User: The target is a Mycobacterium polyketide synthase.

Target sequence: MKSYDEIEAMLAEQVADRTGTPANEVDRTRRFDKLGLDSADAVRLVGELEDFVGRPLSAALPYNYPTIEQLARCIANGDD

Starting antibody Fv: VH: QITLKESGPTLVKPTQTLTLTCTFSGFSLGTLLTAVSWIRQPPGKALEWLASIFWADIKEYNPSLKSRLTVTKDTSKNQVVLTMTNMDPVDTATYYCARNRAGDDAYWGQGTLVTVSS VL: DIQMTQSPSSLSTSVGDRVTITCRASQDINNFLAWYQQKPGKAPKLLIYDADKLQSGVASRFSGSGSGTDFTFTISSLQPEDVATYFCQQHRNGTLTFGQGTKLEIK

Backbone model:
Amino acid sequence: MKSYDEIEAMLAEQVADRTGTPANEVDRTRRFDKLGLDSADAVRLVGELEDFVGRPLSAALPYNYPTIEQLARCIANGDD
Amino acid sequence: QITLKESGPTLVKPTQTLTLTCTFSGFSLGTLLTAVSWIRQPPGKALEWLASIFWADIKEYNPSLKSRLTVTKDTSKNQVVLTMTNMDPVDTATYYCARNRAGDDAYWGQGTLVTVSS
Amino acid sequence: DIQMTQSPSSLSTSVGDRVTITCRASQDINNFLAWYQQKPGKAPKLLIYDADKLQSGVASRFSGSGSGTDFTFTISSLQPEDVATYFCQQHRNGTLTFGQGTKLEIK
Repeated sequence: MKSYDEIEAMLAEQVADRTGTPANEVDRTRRFDKLGLDSADAVRLVGELEDFVGRPLSAALPYNYPTIEQLARCIANGDD
Repeated sequence: QITLKESGPTLVKPTQTLTLTCTFSGFSLGTLLTAVSWIRQPPGKALEWLASIFWADIKEYNPSLKSRLTVTKDTSKNQVVLTMTNMDPVDTATYYCARNRAGDDAYWGQGTLVTVSS
Repeated sequence: DIQMTQSPSSLSTSVGDRVTITCRASQDINNFLAWYQQKPGKAPKLLIYDADKLQSGVASRFSGSGSGTDFTFTISSLQPEDVATYFCQQHRNGTLTFGQGTKLEIK
């Protein structure tokens, strides 16, 4: 089972990869659309998250959990 | 400027199917973290969520009404359409469409009253 | 599935008074709660999102607090234009549920 810190770090690296920002500088509390991700990026992000945690996830999760912190918390707590 | 407007019949007979159209401007449903929702309010009563359609063509329905509801979109016309089958007098309500973006900003249409009676 | 119980159902008080309205969720909704104001014949207006964040253009006398299952909405000093019905709304798990509303009147 992945911890909050593991999930948060994984998500930050995915955002960093798509935006060209160093992972340690990615704002964990800023909404994905404000970080410069588009709809295709968000779908890919959820797909990578599925692979990382080893279970299926809804592509709409970023709607209810629109920041790295919120999404990581949701997954770590099993609130999806 | 974001606007939404509901259109469709104002009087429907029991057992008929209601079709409502939400026409909007100032945003695209394809925008990340955007949803359009249908919500109704019977006279003098609480708001009740019906359905939502998201940027990823994902649809969510109120579980108690899901068998009666269909929501679709026409991106080229900036429209979302709600269909509700087997209407009954208890379904008399003002029907709203609303645009949400995750965590903030909600815009509502003016609403349209739909009366269901013989 | 998530039920919102709002209290009181109605409230009559004086201009300048502090107003407090509460909502309780049937299960933990973290901070995914909004407060709306609705005047007769009008669509609801968003006042507070994420339990405690003031929507842009909304007067600072409105505030919200709470997390988990218990939430509070406050008007610090009631104004005549605040006569309305107020609703809470949760949005955890992709579903929306509304409280039954609190009708606020001035004596």

Expert: All structures and binding effects here are computed, not measured.

User: Numbering each chain sequentially, with target residues unprefixed, L:Gly94 only grazes Asn64. How does L:Gly94 to Asn affect binding?

Expert: Predicted binding improves, making this mutant the current lead. The asparagine hydrogen-bonds to Asn64 and the Ala60 backbone and rests against Tyr63, while H:Phe54 gains contact with Ala60. Its amide probably reaches polar partners that glycine cannot.

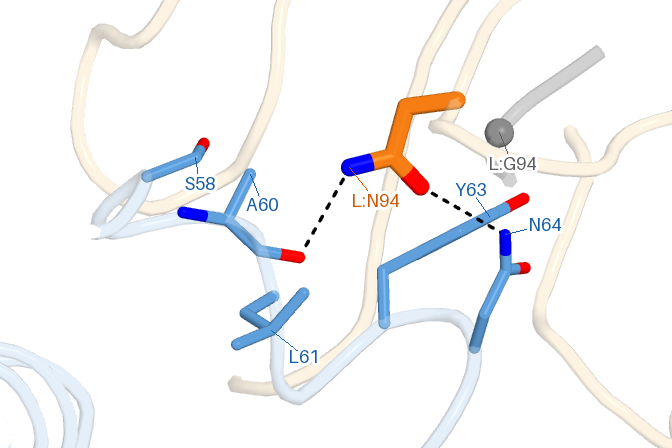
L:Gly94 to Asn near Ala60, Tyr63 and Asn64, with the old residue gray, the new orange and the target blue. In every panel, a dashed line is a polar contact in that particular model; the text counts only contacts that most of the models share.

User: H:Arg101 salt-bridges Asp33, makes a backbone hydrogen bond with Tyr63 and lies near like-charged Arg31. L:His91 hydrogen-bonds to Asn64. Rank H:Arg101 to Gln plus L:His91 to Ser against the current lead.

Expert: They look equivalent in prediction, so the lead stays. Glutamine makes only faint contacts, serine keeps just the backbone bond to Asn64, and H:Leu33 gains contact with Arg31. Reduced repulsion may offset the lost bonds.

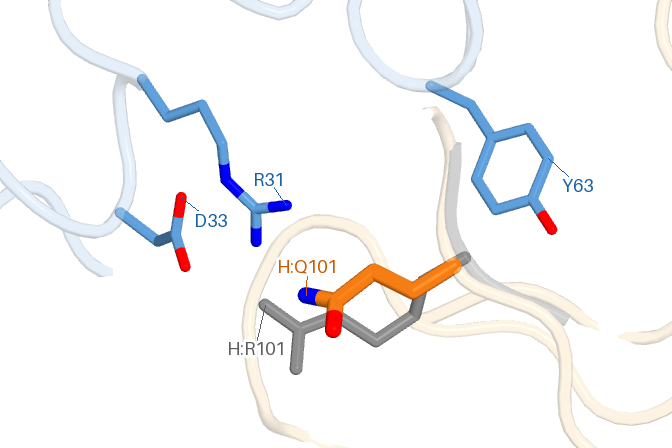
H:Arg101 to Gln near Arg31, Asp33 and Tyr63.

User: H:Leu32 nestles against Phe32, Asp33, Leu37 and Ala42, and H:Trp55 against Ser39, Ala60, Pro62 and Tyr63. Should H:Leu32 to Phe plus H:Trp55 to Val bind worse?

Expert: Yes, predicted binding is far worse, and no reliable bound arrangement emerges. Phenylalanine may crowd its site while valine leaves a gap, but their effects cannot be separated.

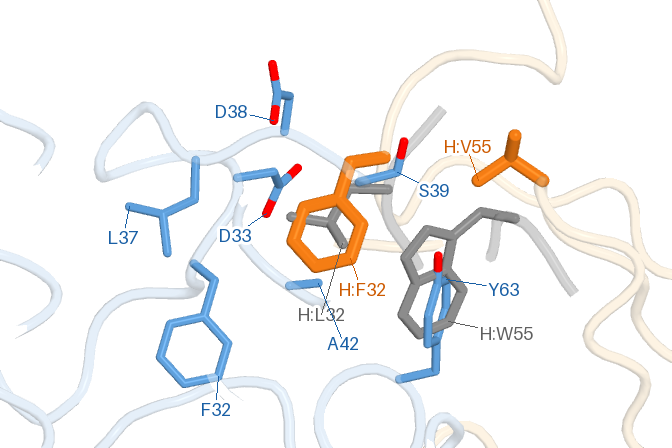
H:Leu32 to Phe and H:Trp55 to Val near Phe32, Leu37, Ser39 and Tyr63.

User: H:Thr31 brushes Ser39, and H:Asp104 has no stable contact in the current lead. What is the effect of H:Thr31 to Glu plus H:Asp104 to Glu?

Expert: Computed binding improves, and both edits carry forward. H:Glu31 still only brushes Ser39, while H:Glu104, in CDR-H3, forms a salt bridge with Arg31. Its longer reach plausibly helps, though neither edit is tested alone.

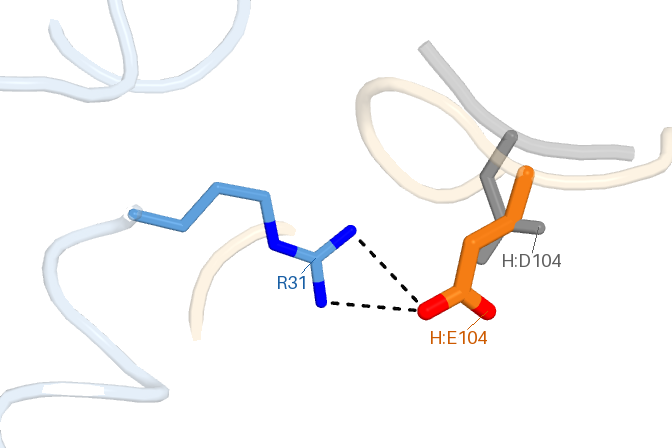
H:Asp104 to Glu beside Arg31.

User: L:Arg92, in CDR-L3, hydrogen-bonds to the Asp79 backbone. Which binds more strongly, L:Arg92 to Leu or the current lead?

Expert: The lead is predicted to bind more strongly. Leucine merely skims Asn64 and Tyr65, and probably falls short because its side chain cannot donate that hydrogen bond.

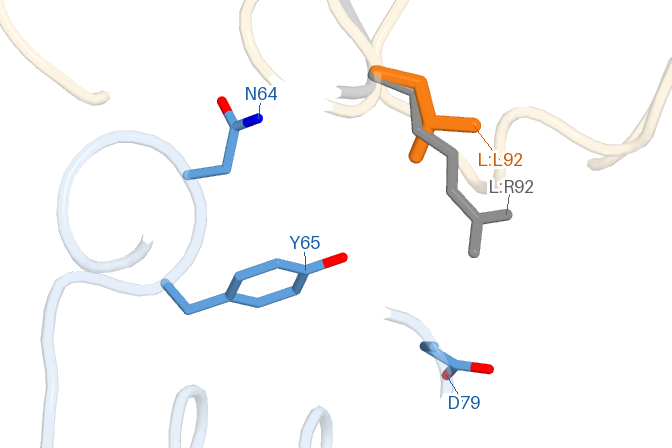
L:Arg92 to Leu near Asn64, Tyr65 and Asp79.

User: With L:Arg92 bonded to Asp79, and L:Asn94 touching Ala60, Tyr63 and Asn64, should L:Arg92 to Phe plus L:Asn94 to Gly weaken binding?

Expert: Yes, it is expected to bind worse than the lead. Phenylalanine only grazes Asn64, Tyr65 and Asp79, and glycine hardly reaches Asn64. Losing hydrogen bonds at both positions is the likely cost.

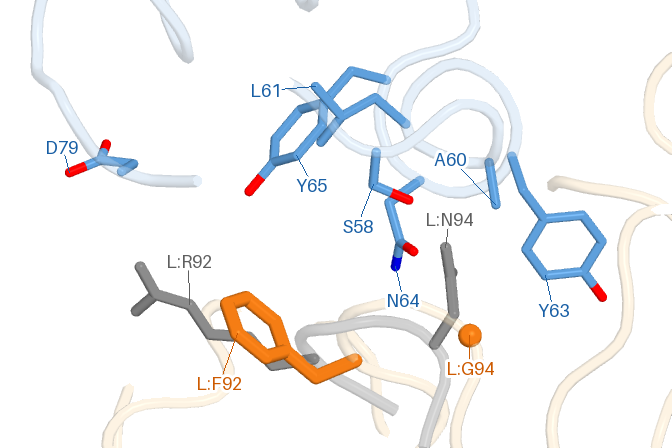
L:Arg92 to Phe and L:Asn94 to Gly near Ala60, Asn64 and Asp79.

User: H:Leu32, in CDR-H1, sits against Phe32, Asp33, Leu37 and Ala42. Characterise the effect of H:Leu32 to Gln.

Expert: Modelled binding suffers. Glutamine holds no lasting contact, presumably because a polar amide suits this largely hydrophobic patch poorly.

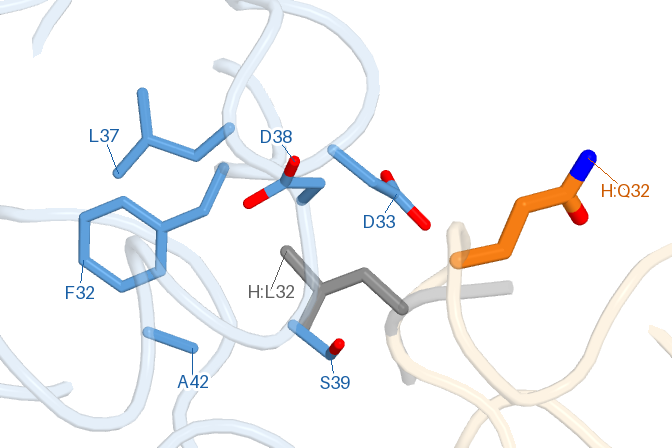
H:Leu32 to Gln near Phe32, Asp33, Leu37 and Ala42.

User: H:Arg101 pairs with Asp33 near Arg31. H:Ala102 touches Tyr63 and Pro66 and makes a backbone hydrogen bond with Arg31. How does H:Arg101 to Gly plus H:Ala102 to Val rank?

Expert: The current lead should bind more strongly, by prediction. Glycine scarcely meets Tyr63, valine retains only the Tyr63 contact, and H:Glu104 loses its bridge to Arg31. Added flexibility beside a branched side chain may reshape CDR-H3.

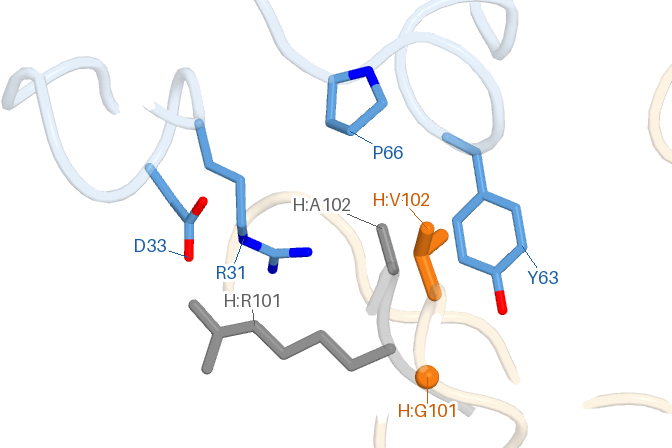
H:Arg101 to Gly and H:Ala102 to Val near Arg31, Asp33, Tyr63 and Pro66.

User: H:Asn100 lightly touches Tyr63, and H:Arg101 bridges to Asp33. Would H:Asn100 to Asp plus H:Arg101 to Lys bind worse?

Expert: No, predicted binding is about the same, so the lead stands. Aspartate hydrogen-bonds to Tyr63 and lies against it, while lysine keeps the bridge and adds a backbone bond to Arg31. L:His91 gains contact with Tyr63 and L:Asn93 a backbone bond to Asn64, but H:Ala102 and L:Asn94 lose their bonds to Arg31 and Asn64, respectively. Gains and losses seem to cancel.

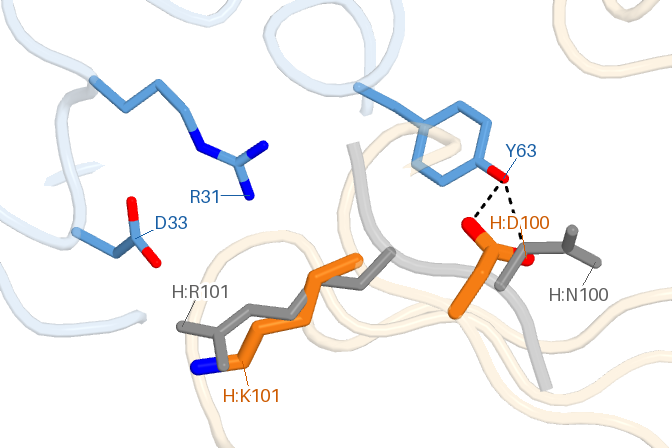
H:Asn100 to Asp and H:Arg101 to Lys near Arg31, Asp33 and Tyr63.

User: H:Ile58 rests on Ala59 and Ala60, and L:Phe32 on Asn64 and Tyr65. What does H:Ile58 to Phe plus L:Phe32 to Leu do?

Expert: Binding is predicted to suffer. H:Phe58 touches the same alanines, but L:Leu32 loses Tyr65. H:Asn100 gains a hydrogen bond to Tyr63, and the backbone bond with Arg31 shifts from H:Ala102 to H:Arg101. Lost aromatic packing may be responsible, though either edit could contribute.

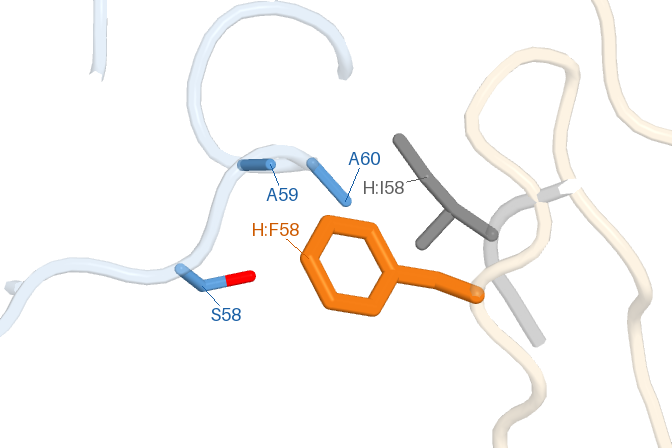
H:Ile58 to Phe near Ser58, Ala59 and Ala60.

User: L:Asn94 bonds to Ala60 and Asn64 and contacts Tyr63. Rank L:Asn94 to Tyr against the current lead.

Expert: Neither is predicted to be stronger, so asparagine stays. Tyrosine leans on Ala60 and Asn64, L:Arg92 gains a backbone bond to Asn64, and H:Ile58 loses Ala60. Packing apparently compensates for the amide's hydrogen bonds.

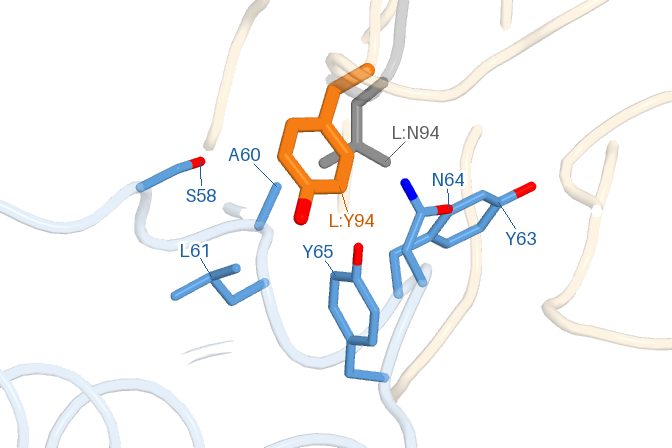
L:Asn94 to Tyr near Ala60, Tyr63 and Asn64.

User: H:Gly30 makes a backbone hydrogen bond with Ser39, and H:Asn100 grazes Tyr63. Should H:Gly30 to Asp plus H:Asn100 to Glu bind worse?

Expert: No, it is predicted to bind better and becomes the current lead. Aspartate keeps the backbone bond and glutamate still only grazes Tyr63, so the contacts do not explain the gain.

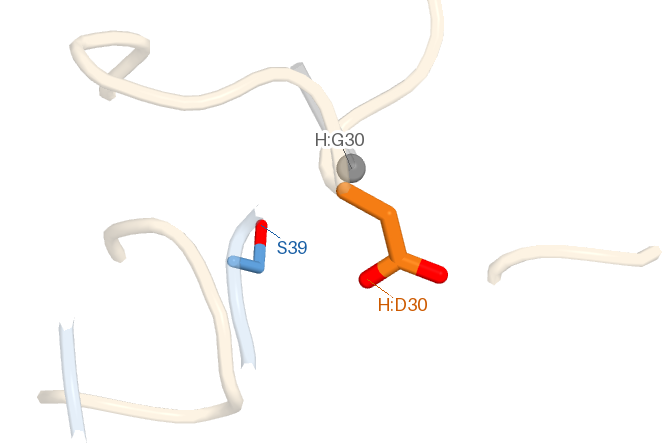
H:Gly30 to Asp beside Ser39.

User: H:Leu33 lies against Arg31, Asp33, Pro62 and Pro66. How does H:Leu33 to Asp affect binding?

Expert: Predicted binding suffers greatly. The aspartate salt-bridges Arg31 but sits near the target's like-charged Asp33, and both H:Phe54's contact and L:Asn94's hydrogen bond with Ala60 disappear. Repulsion and lost nonpolar packing probably outweigh the new bridge.

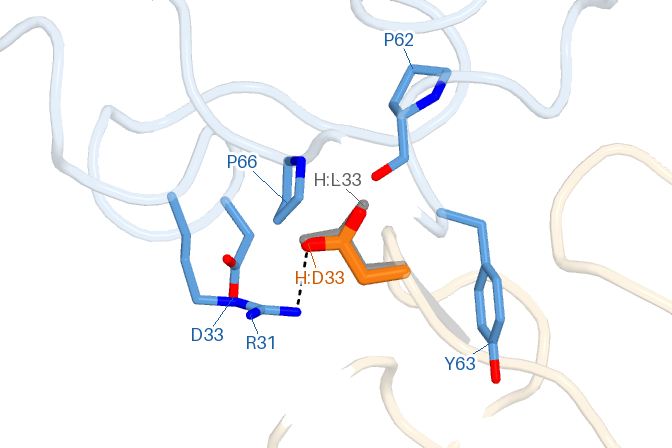
H:Leu33 to Asp near Arg31, Asp33, Pro62 and Pro66.

User: H:Leu33 covers that same patch, while H:Gly103 has no persistent contact. Which is stronger, H:Leu33 to Trp plus H:Gly103 to Trp, or the current lead?

Expert: The lead is predicted to bind far more strongly. The mutant cannot be placed on the target with confidence, so its contacts are unknown. One or both bulky rings may not fit.

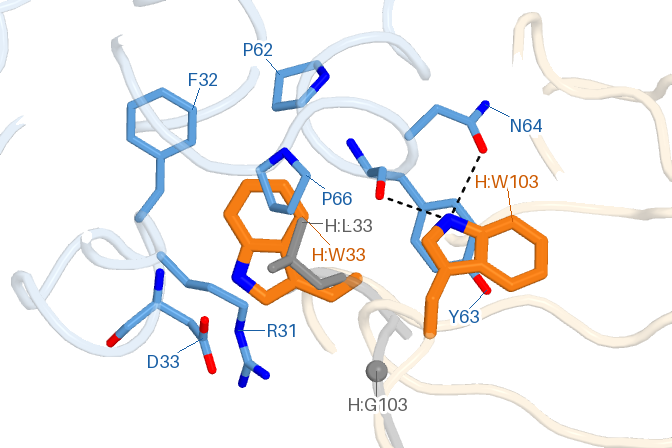
H:Leu33 to Trp and H:Gly103 to Trp near Arg31, Pro62, Tyr63 and Pro66.

User: L:Arg92 hydrogen-bonds to Asp79, and L:Asn94 to Ala60 and Asn64. Should L:Arg92 to Leu plus L:Asn94 to Ser bind worse?

Expert: Yes, computed binding is worse than the lead's. Leucine skims Asn64 and Tyr65, and serine hardly reaches Ala60, Tyr63 and Asn64. The lost bonds likely outweigh a new one between H:Glu100 and Tyr63. The leucine edit is unfavourable alone, so serine's share is uncertain.

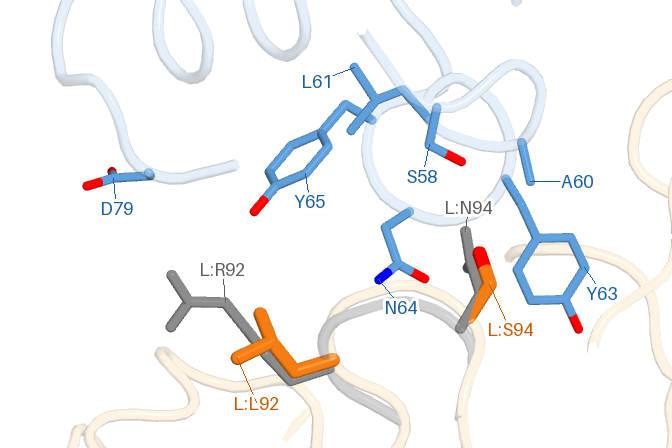
L:Arg92 to Leu and L:Asn94 to Ser near Ala60, Asn64, Tyr65 and Asp79.

User: Which design is best overall?

Expert: The one carrying H:Gly30 to Asp, H:Thr31 to Glu, H:Asn100 to Glu, H:Asp104 to Glu and L:Gly94 to Asn. It is predicted to bind far better than the start, with a confidently modelled interface.

Its sequence: VH: QITLKESGPTLVKPTQTLTLTCTFSGFSLDELLTAVSWIRQPPGKALEWLASIFWADIKEYNPSLKSRLTVTKDTSKNQVVLTMTNMDPVDTATYYCARERAGEDAYWGQGTLVTVSS VL: DIQMTQSPSSLSTSVGDRVTITCRASQDINNFLAWYQQKPGKAPKLLIYDADKLQSGVASRFSGSGSGTDFTFTISSLQPEDVATYFCQQHRNNTLTFGQGTKLEIK

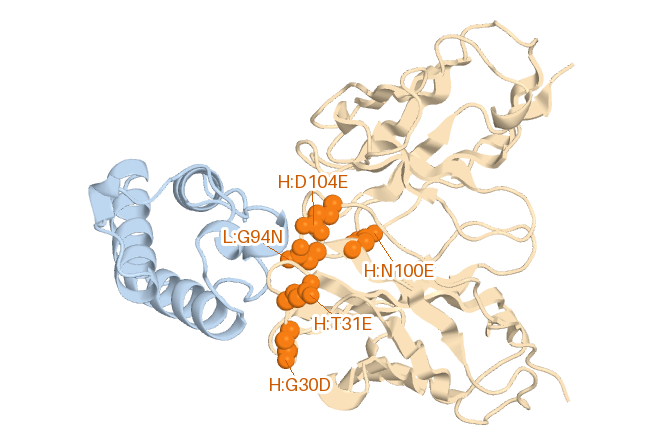
The final complex, with the target pale blue, the binder pale orange and side chains that differ from the start as orange spheres.

User: What does this target want from a binder?

Expert: The predictions favour a nonpolar core with polar anchors. Medium-sized hydrophobic side chains suit H:Leu32, against Phe32, Leu37 and Ala42, and H:Leu33, against Pro62 and Pro66. The aromatics H:Phe54, H:Trp55 and L:Phe32 cover the surface around Tyr63 and Tyr65, though none is tested alone.

For anchors, they favour L:Arg92 donating to the Asp79 backbone, and either an amide or a tyrosine ring at L:94 to reach Ala60 and Asn64. Acidic residues at H:30, H:31, H:100 and H:104 are favoured as paired edits, with only H:Glu104 forming a salt bridge. H:101 accepts glutamine or lysine in the combinations tried.

They argue against polar replacements for either core leucine and hydrophobic replacements for L:Arg92. Combined edits also suggest avoiding bulky rings at H:32, H:33 or H:103, smaller side chains at H:55 or L:32, and glycine at H:101 together with valine at H:102.